Side-chain substitutions in a minibinder directed at a Symploca DUF1311 protein

The target is a DUF1311 domain-containing protein from an unclassified Symploca. Its site brings together two stretches of the chain. In one, a loop from cysteine to threonine leads into a helix bearing glutamine, isoleucine and alanine side chains. In the other, a glycine-rich loop joins a helix that exposes a tyrosine to one that exposes two isoleucines.

Target sequence: MLTSSKLGLLTAISALIALNTGCAAPEQSTTSSTSAVAETTAQNPTTITDGEIANKETSLDCDNAQTQAEINACAGLQAQAADKKLNQVYQQLQAKVKDSPQEQRLIEAQQQWIKFRDADCEYAKGQYEGGSIVPTIQAGCMTRLTEQRTKDLEEYLE

Starting binder, 63 residues: MTDEEEALREFYQAQYRFFRNGSKSPNAREARRLLRELVALEKAGASAAELRRAAEELLRVLE

The predicted pose of the binder on its target:
Amino acid sequence: MLTSSKLGLLTAISALIALNTGCAAPEQSTTSSTSAVAETTAQNPTTITDGEIANKETSLDCDNAQTQAEINACAGLQAQAADKKLNQVYQQLQAKVKDSPQEQRLIEAQQQWIKFRDADCEYAKGQYEGGSIVPTIQAGCMTRLTEQRTKDLEEYLE
Amino acid sequence: MTDEEEALREFYQAQYRFFRNGSKSPNAREARRLLRELVALEKAGASAAELRRAAEELLRVLE
């Protein structure tokens, strides 16, 4: 897996969202998350020590999350896991089609899918604008679309 | 402890249950309608009792 020098190409494509567009499309997601995350994490610095982080992880039960912080953490973990799985499958598929006309088609399709995902989830969270559920809706939307994309790409590997 | 604290707990539980199961539920359409109602009440500053009642309806539909 460390022979994934194509990881550098894939990472550059993913990072293009932040750099190459020059537009604030990734900034739209950071606009709300930057302010919200900074506010939540800055409120209790004493709860973010190494020992308290370990205790907090021990107490987190995603089958029975009870607070907004727990709900957000569980939704975020699920979205992160879905993203990691998609990246693994995408890299396998990209390696399979390397140096063929399909490689560029796959790259372009993935770039357009990322744009669609972000826009669709912005719309989805906007339907609940002002509600405390919004971060959870966005994370769930990201998870659902990402898992569906993974299944689609896995079929190409078969 | 307090009625307000219980209402808030049920409010978050209803939202989390919807997150976990709502789109896969055979009652998904009703669950989405109830969630929109719950959010509208939240935005309007509805009382704890009103939020609790709406959250309980959503939880019932989500089983």

Every effect reported here rests on how a structure prediction model rates the interface, so structures and outcomes alike are computed rather than measured.

The starting binder meets the site with two helices. On the first, Tyr12, Tyr16 and Arg20 face the target segment from Cys62 to Cys74, Arg9 hydrogen bonds to target Gln66, and Gln15 and Phe19 reach target Ile133 and Thr136, respectively. On the second, Leu35, Val39, Glu42 and Lys43 follow the target from Tyr128 to Ile133. Each mutant is made from, and compared with, the working design, meaning the best design so far.

Phe19Tyr, on the first helix, leaves predicted binding essentially unchanged. The phenylalanine lies against target Ala75, Gln78, Thr136 and Gly140. Tyrosine occupies the same place and hydrogen bonds to Gln78. The new bond may only repay the cost of removing water from the hydroxyl, and Phe19 is retained.

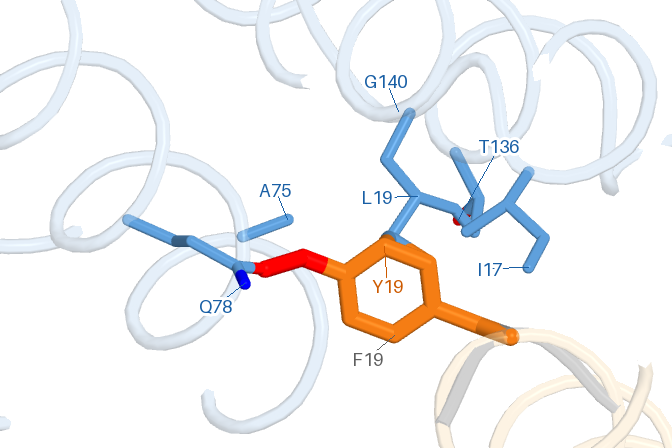
Phe19Tyr near target Ala75, Gln78, Thr136 and Gly140, with the old binder laid onto the new pose, the old side chain in gray, the new in orange and target residues in blue. In every panel, a dashed line is a polar contact in that particular model; the text follows the consensus of the predictions, so the two can differ.

Arg20Lys is computed to be neutral. Arginine, on the first helix, forms a salt bridge with target Asp63 and a hydrogen bond to the backbone of Cys62. The shorter lysine keeps the charge but makes no consistent contact, while binder Phe18 settles against target Ile137. Either the arginine's bonds contribute little or the new packing offsets their loss. The working design keeps Arg20.

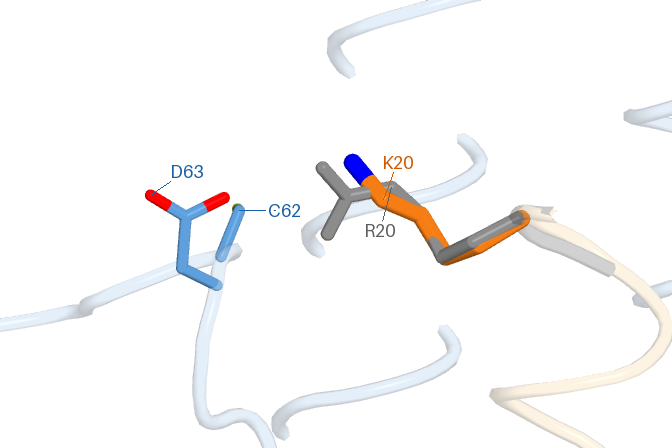
Arg20Lys beside target Cys62 and Asp63.

The Gln15Ala mutant performs about as well as the working design in silico. Alanine still touches target Ile133 but cannot reproduce the glutamine's hydrogen bond to its backbone. Nearby on the first helix, Phe11 gains contact with Ile133, and Tyr12 leaves target Ile71 and hydrogen bonds to Ser132, while binder Glu42 loses contact with Gly131. These shifts may balance out, and the mutation is not adopted.

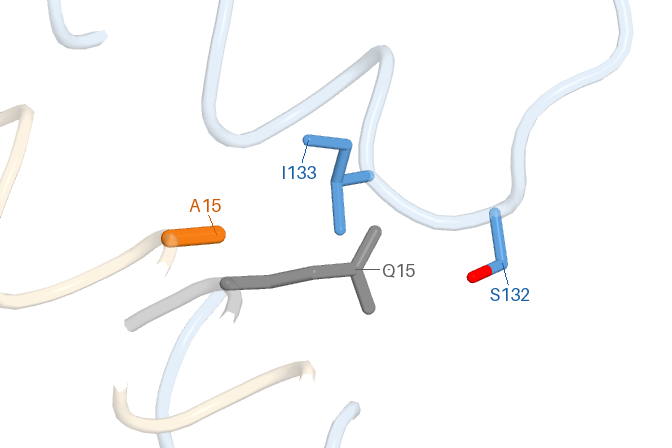
Gln15Ala with target Ser132 and Ile133.

Val39Leu, on the second helix, is expected to reduce affinity. Valine rests against target Tyr128, whereas the leucine mutant cannot be placed on the target with confidence. Both residues are hydrophobic, so shape is the likelier cause: leucine reaches farther and may crowd the tyrosine and the adjoining loop. Val39 stays.

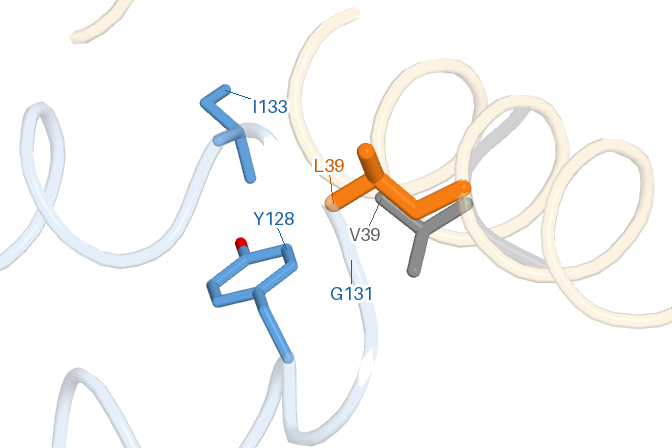
Val39Leu laid onto the earlier pose, near target Tyr128, Gly131 and Ile133.

With Phe18Tyr, predicted binding is about the same. This first-helix phenylalanine only grazes target Ile137, and tyrosine makes similarly faint contact with Ile137 and Tyr128. The hydroxyl appears to be accommodated without finding a useful partner, and the phenylalanine is kept.

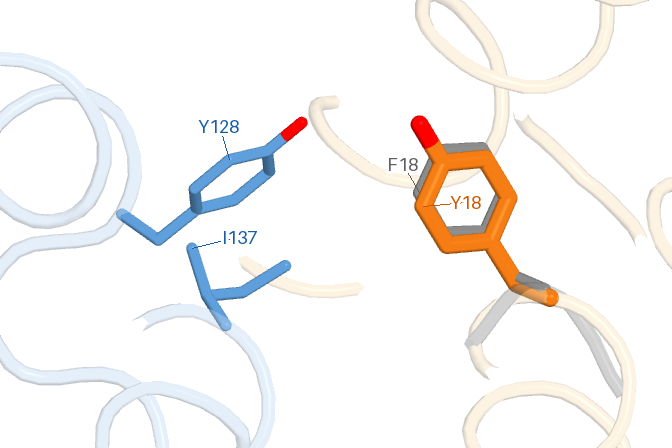
Phe18Tyr alongside target Tyr128 and Ile137.

Glu42Thr underperforms in silico. From the second helix, glutamate lies against target Gly131 and Ser132 and hydrogen bonds to both the backbone and the side chain of the serine. With threonine, no reliable binding arrangement emerges. Its hydroxyl can form hydrogen bonds but probably sits too close to the helix to reach the loop, and the mutation is discarded.

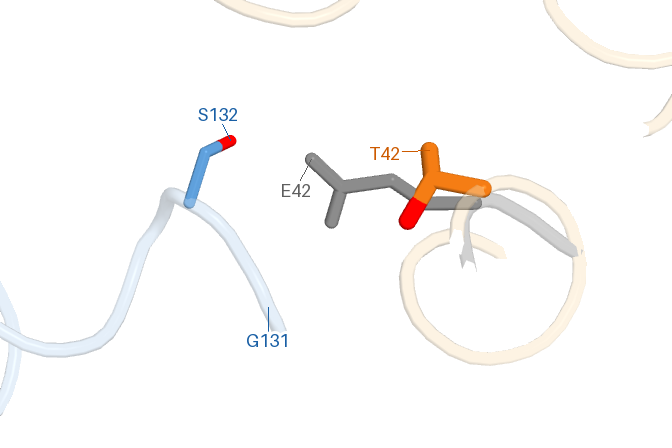
Glu42Thr superimposed on the earlier pose, with target Gly131 and Ser132.

At the same position, Glu42Gln is computed to be unfavorable. Glutamine has the reach of glutamate, yet the modelled complex becomes uncertain, so length alone seems insufficient. A charged carboxylate offers two strong acceptor oxygens, well suited to a backbone NH and a hydroxyl such as those of target Ser132. A neutral amide replaces one of them with a donor. Glutamate is retained.

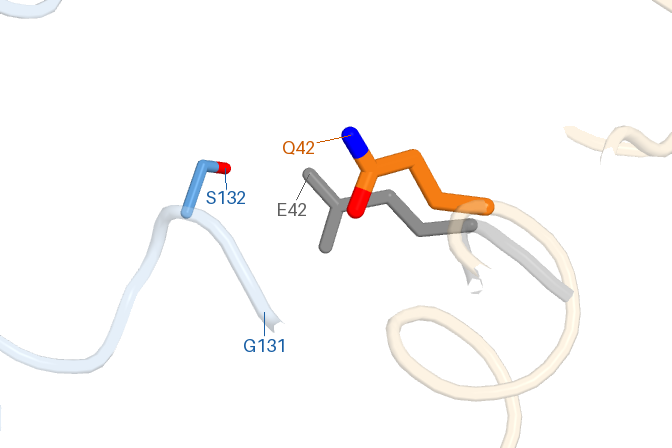
Glu42Gln laid onto the earlier pose beside target Gly131 and Ser132.

Predicted binding is reduced by Glu42Val. Valine has no polar side-chain atoms to replace the bonds to target Ser132, and the mutant has no dependable placement. It too is set aside. Together, the three replacements suggest that this loop calls for both the length and the carboxylate of glutamate.

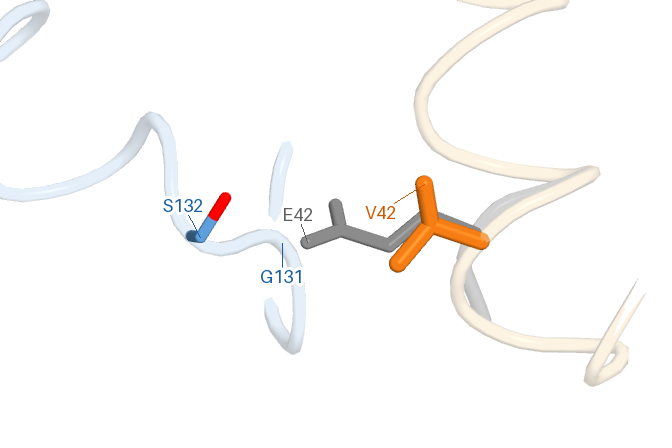
Glu42Val in the earlier pose, facing target Gly131 and Ser132.

Arg36Leu, on the second helix, is expected to lower affinity. Arginine only brushes target Gln127 and Tyr128, yet with leucine the binder's position becomes doubtful. Such light contacts do not explain the result, although the charge or flexibility of arginine could matter at the edge of the interface. Arg36 remains.

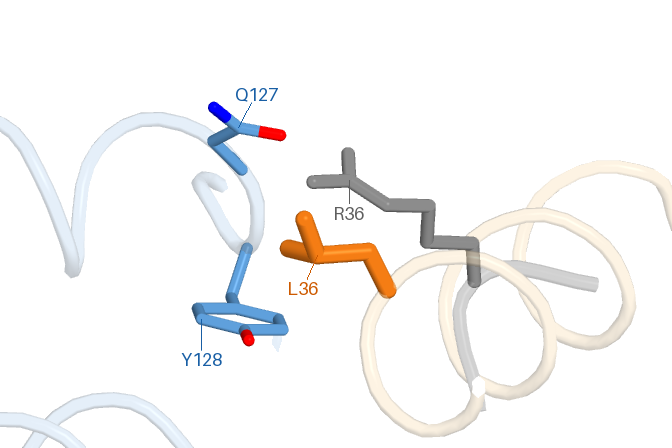
Arg36Leu near target Gln127 and Tyr128.

The Lys43Gln mutant underperforms the working design in silico. Lysine extends from the second helix across target Gly130 and hydrogen bonds to the backbone of Glu129. No trustworthy complex is predicted with glutamine, which is shorter and uncharged and may be a poorer donor to that backbone. The lysine is kept.

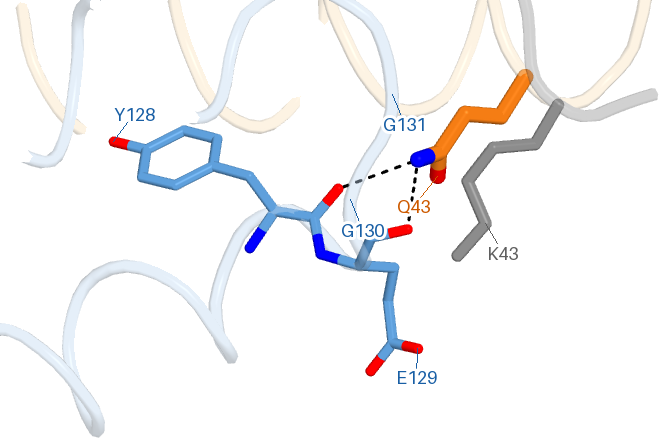
Lys43Gln with target Tyr128, Glu129, Gly130 and Gly131.

Phe11Tyr has no appreciable effect on predicted binding. Either ring at this first-helix position makes only glancing contact with target Ser132. Binder Gln15 meanwhile exchanges its hydrogen bond to the Ile133 backbone for one to Ser132, apparently an even trade. The working design stays as it is.

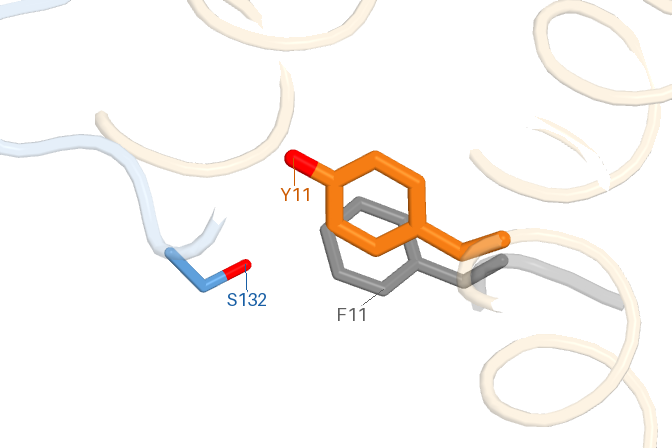
Phe11Tyr next to target Ser132.

Asp3Pro outperforms the working design in silico. The position lies at the beginning of the first helix, and neither residue makes a lasting contact with the target, so contacts do not account for the gain. Proline is often well tolerated in the first turn of a helix, where its restricted backbone might help define the helix start. The mutation is carried forward. In this new working design, binder Phe18 rests on target Ile137, Arg36 rests on Tyr128, and Gln15 hydrogen bonds to both Ser132 and the Ile133 backbone.

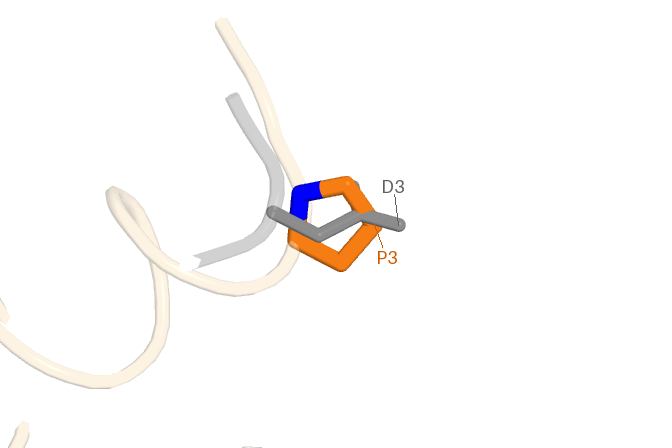
Asp3Pro, with no target residue close enough to be drawn.

On this background, Phe18Val is computed to be unfavorable. The aromatic ring covers target Ile137, whereas the valine mutant finds no well-defined position. Valine is shorter and less suited to a helix, and either property could contribute. Given the earlier tolerance of tyrosine, a large ring seems preferred, and Phe18 stays.

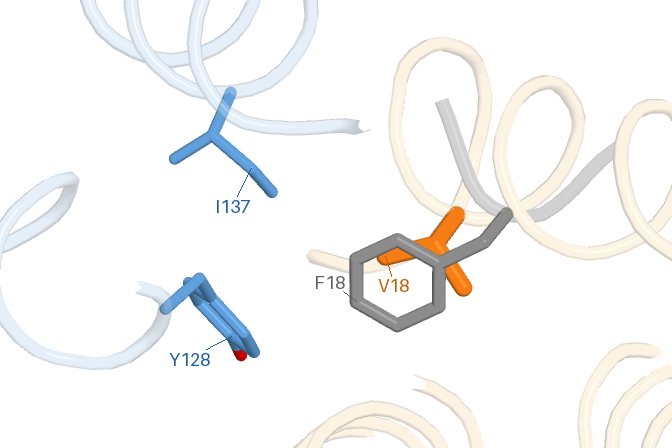
Phe18Val near target Tyr128 and Ile137.

Arg36Trp reduces predicted binding. Tryptophan lies against target Tyr128 just as arginine does, so the loss is not evident from the contacts. Since both an aliphatic and an aromatic replacement fare worse, the position may favor a flexible chain with a charged tip over added hydrophobic surface. Arginine is again retained.

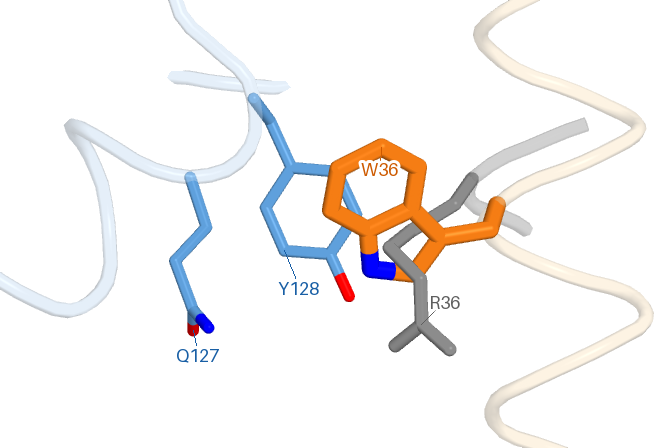
Arg36Trp beside target Gln127 and Tyr128.

Gln15His is expected to enhance affinity greatly. Glutamine directs its hydrogen bonds to target Ser132 and the Ile133 backbone. Histidine gives these up but stays against Ile133, and it both touches and hydrogen bonds to target Gln68, in the other stretch of the site. Binder Tyr12 gains contact with target Gln66 and Thr67, and Tyr16 adds a hydrogen bond to the Asp63 backbone, while the contacts of Tyr16 with Cys74 and of Phe19 with Gly140 are lost. The neutral result for alanine suggests that the glutamine's bonding is dispensable. The benefit plausibly comes from a rigid, polar ring that spans both parts of the site and reseats the first helix. His15 joins Pro3 in the working design.

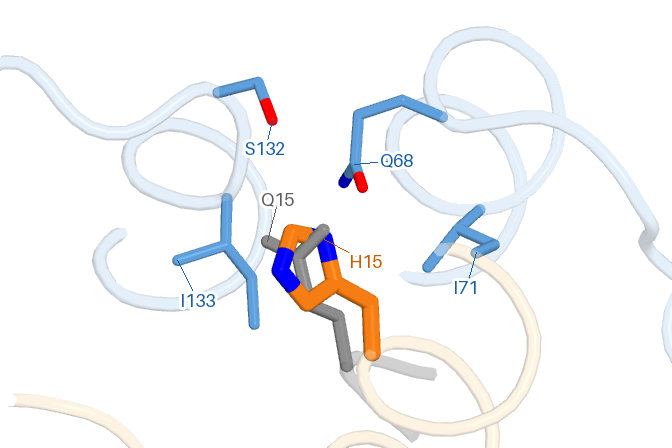
Gln15His among target Gln68, Ile71, Ser132 and Ile133.

Tyr16Ile underperforms by a wide margin in silico. Tyrosine, on the first helix, lies against target Ala65 and Ile71 and hydrogen bonds to the backbone of Cys62 and Asp63. The isoleucine mutant yields no credible binding geometry. It lacks the ring, the reach and the hydroxyl, so it probably loses packing and polar anchoring together, and their separate contributions cannot be resolved. Tyr16 is kept.

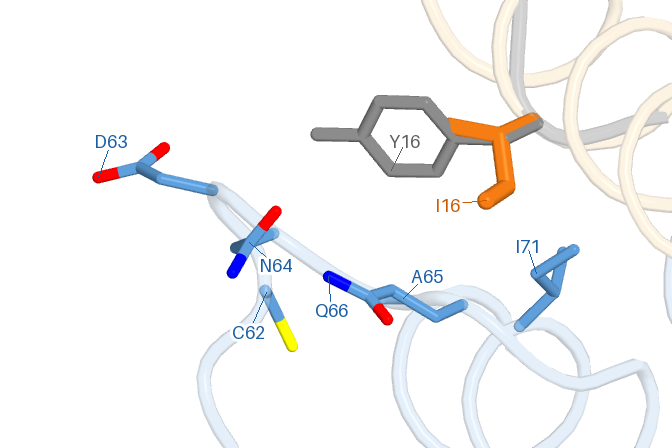
Tyr16Ile laid onto the earlier pose, with target Cys62 through Gln66 and Ile71.

The best design overall is Asp3Pro/Gln15His, which far outperforms the starting binder in silico and has a confidently predicted interface.

Final sequence: MTPEEEALREFYQAHYRFFRNGSKSPNAREARRLLRELVALEKAGASAAELRRAAEELLRVLE

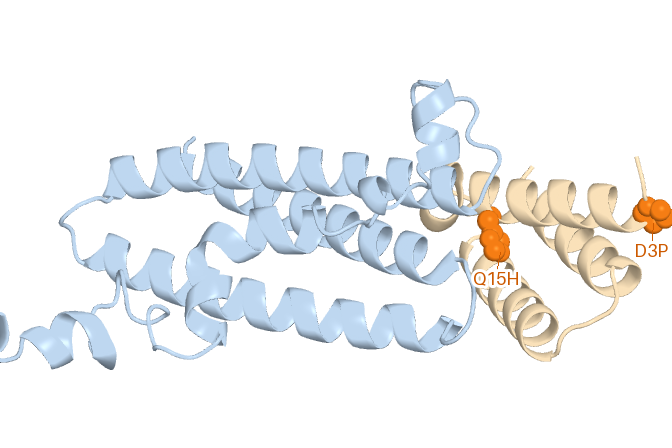
The final complex, with the target in pale blue, the binder in pale orange and the side chains introduced by Asp3Pro/Gln15His as orange spheres.

Against this target, the predictions favor a first helix that presents rings. Histidine at binder position 15 links target Gln68 and Ile133, and tyrosine at 16 combines packing against Ala65 and Ile71 with hydrogen bonds to the Cys62 and Asp63 backbone. Positions 18 and 19, facing target Ile137 and the surface around Ala75 and Thr136, accept phenylalanine or tyrosine in the starting design. Position 11 likewise tolerates tyrosine and position 20 lysine, without gain. Away from the interface, proline is preferred to aspartate at position 3.

On the second helix, the predictions favor a compact valine at 39 and arginine at 36 against target Tyr128, glutamate at 42 to bond with Ser132, and lysine at 43 to reach the Glu129 backbone. Binder Leu35 and, on the first helix, Tyr12 also line the interface but are untested. The changes to avoid are a branched aliphatic residue in place of the ring at 16 or 18, a longer side chain at 39, a hydrophobic residue at 36, and an uncharged replacement at 42 or 43.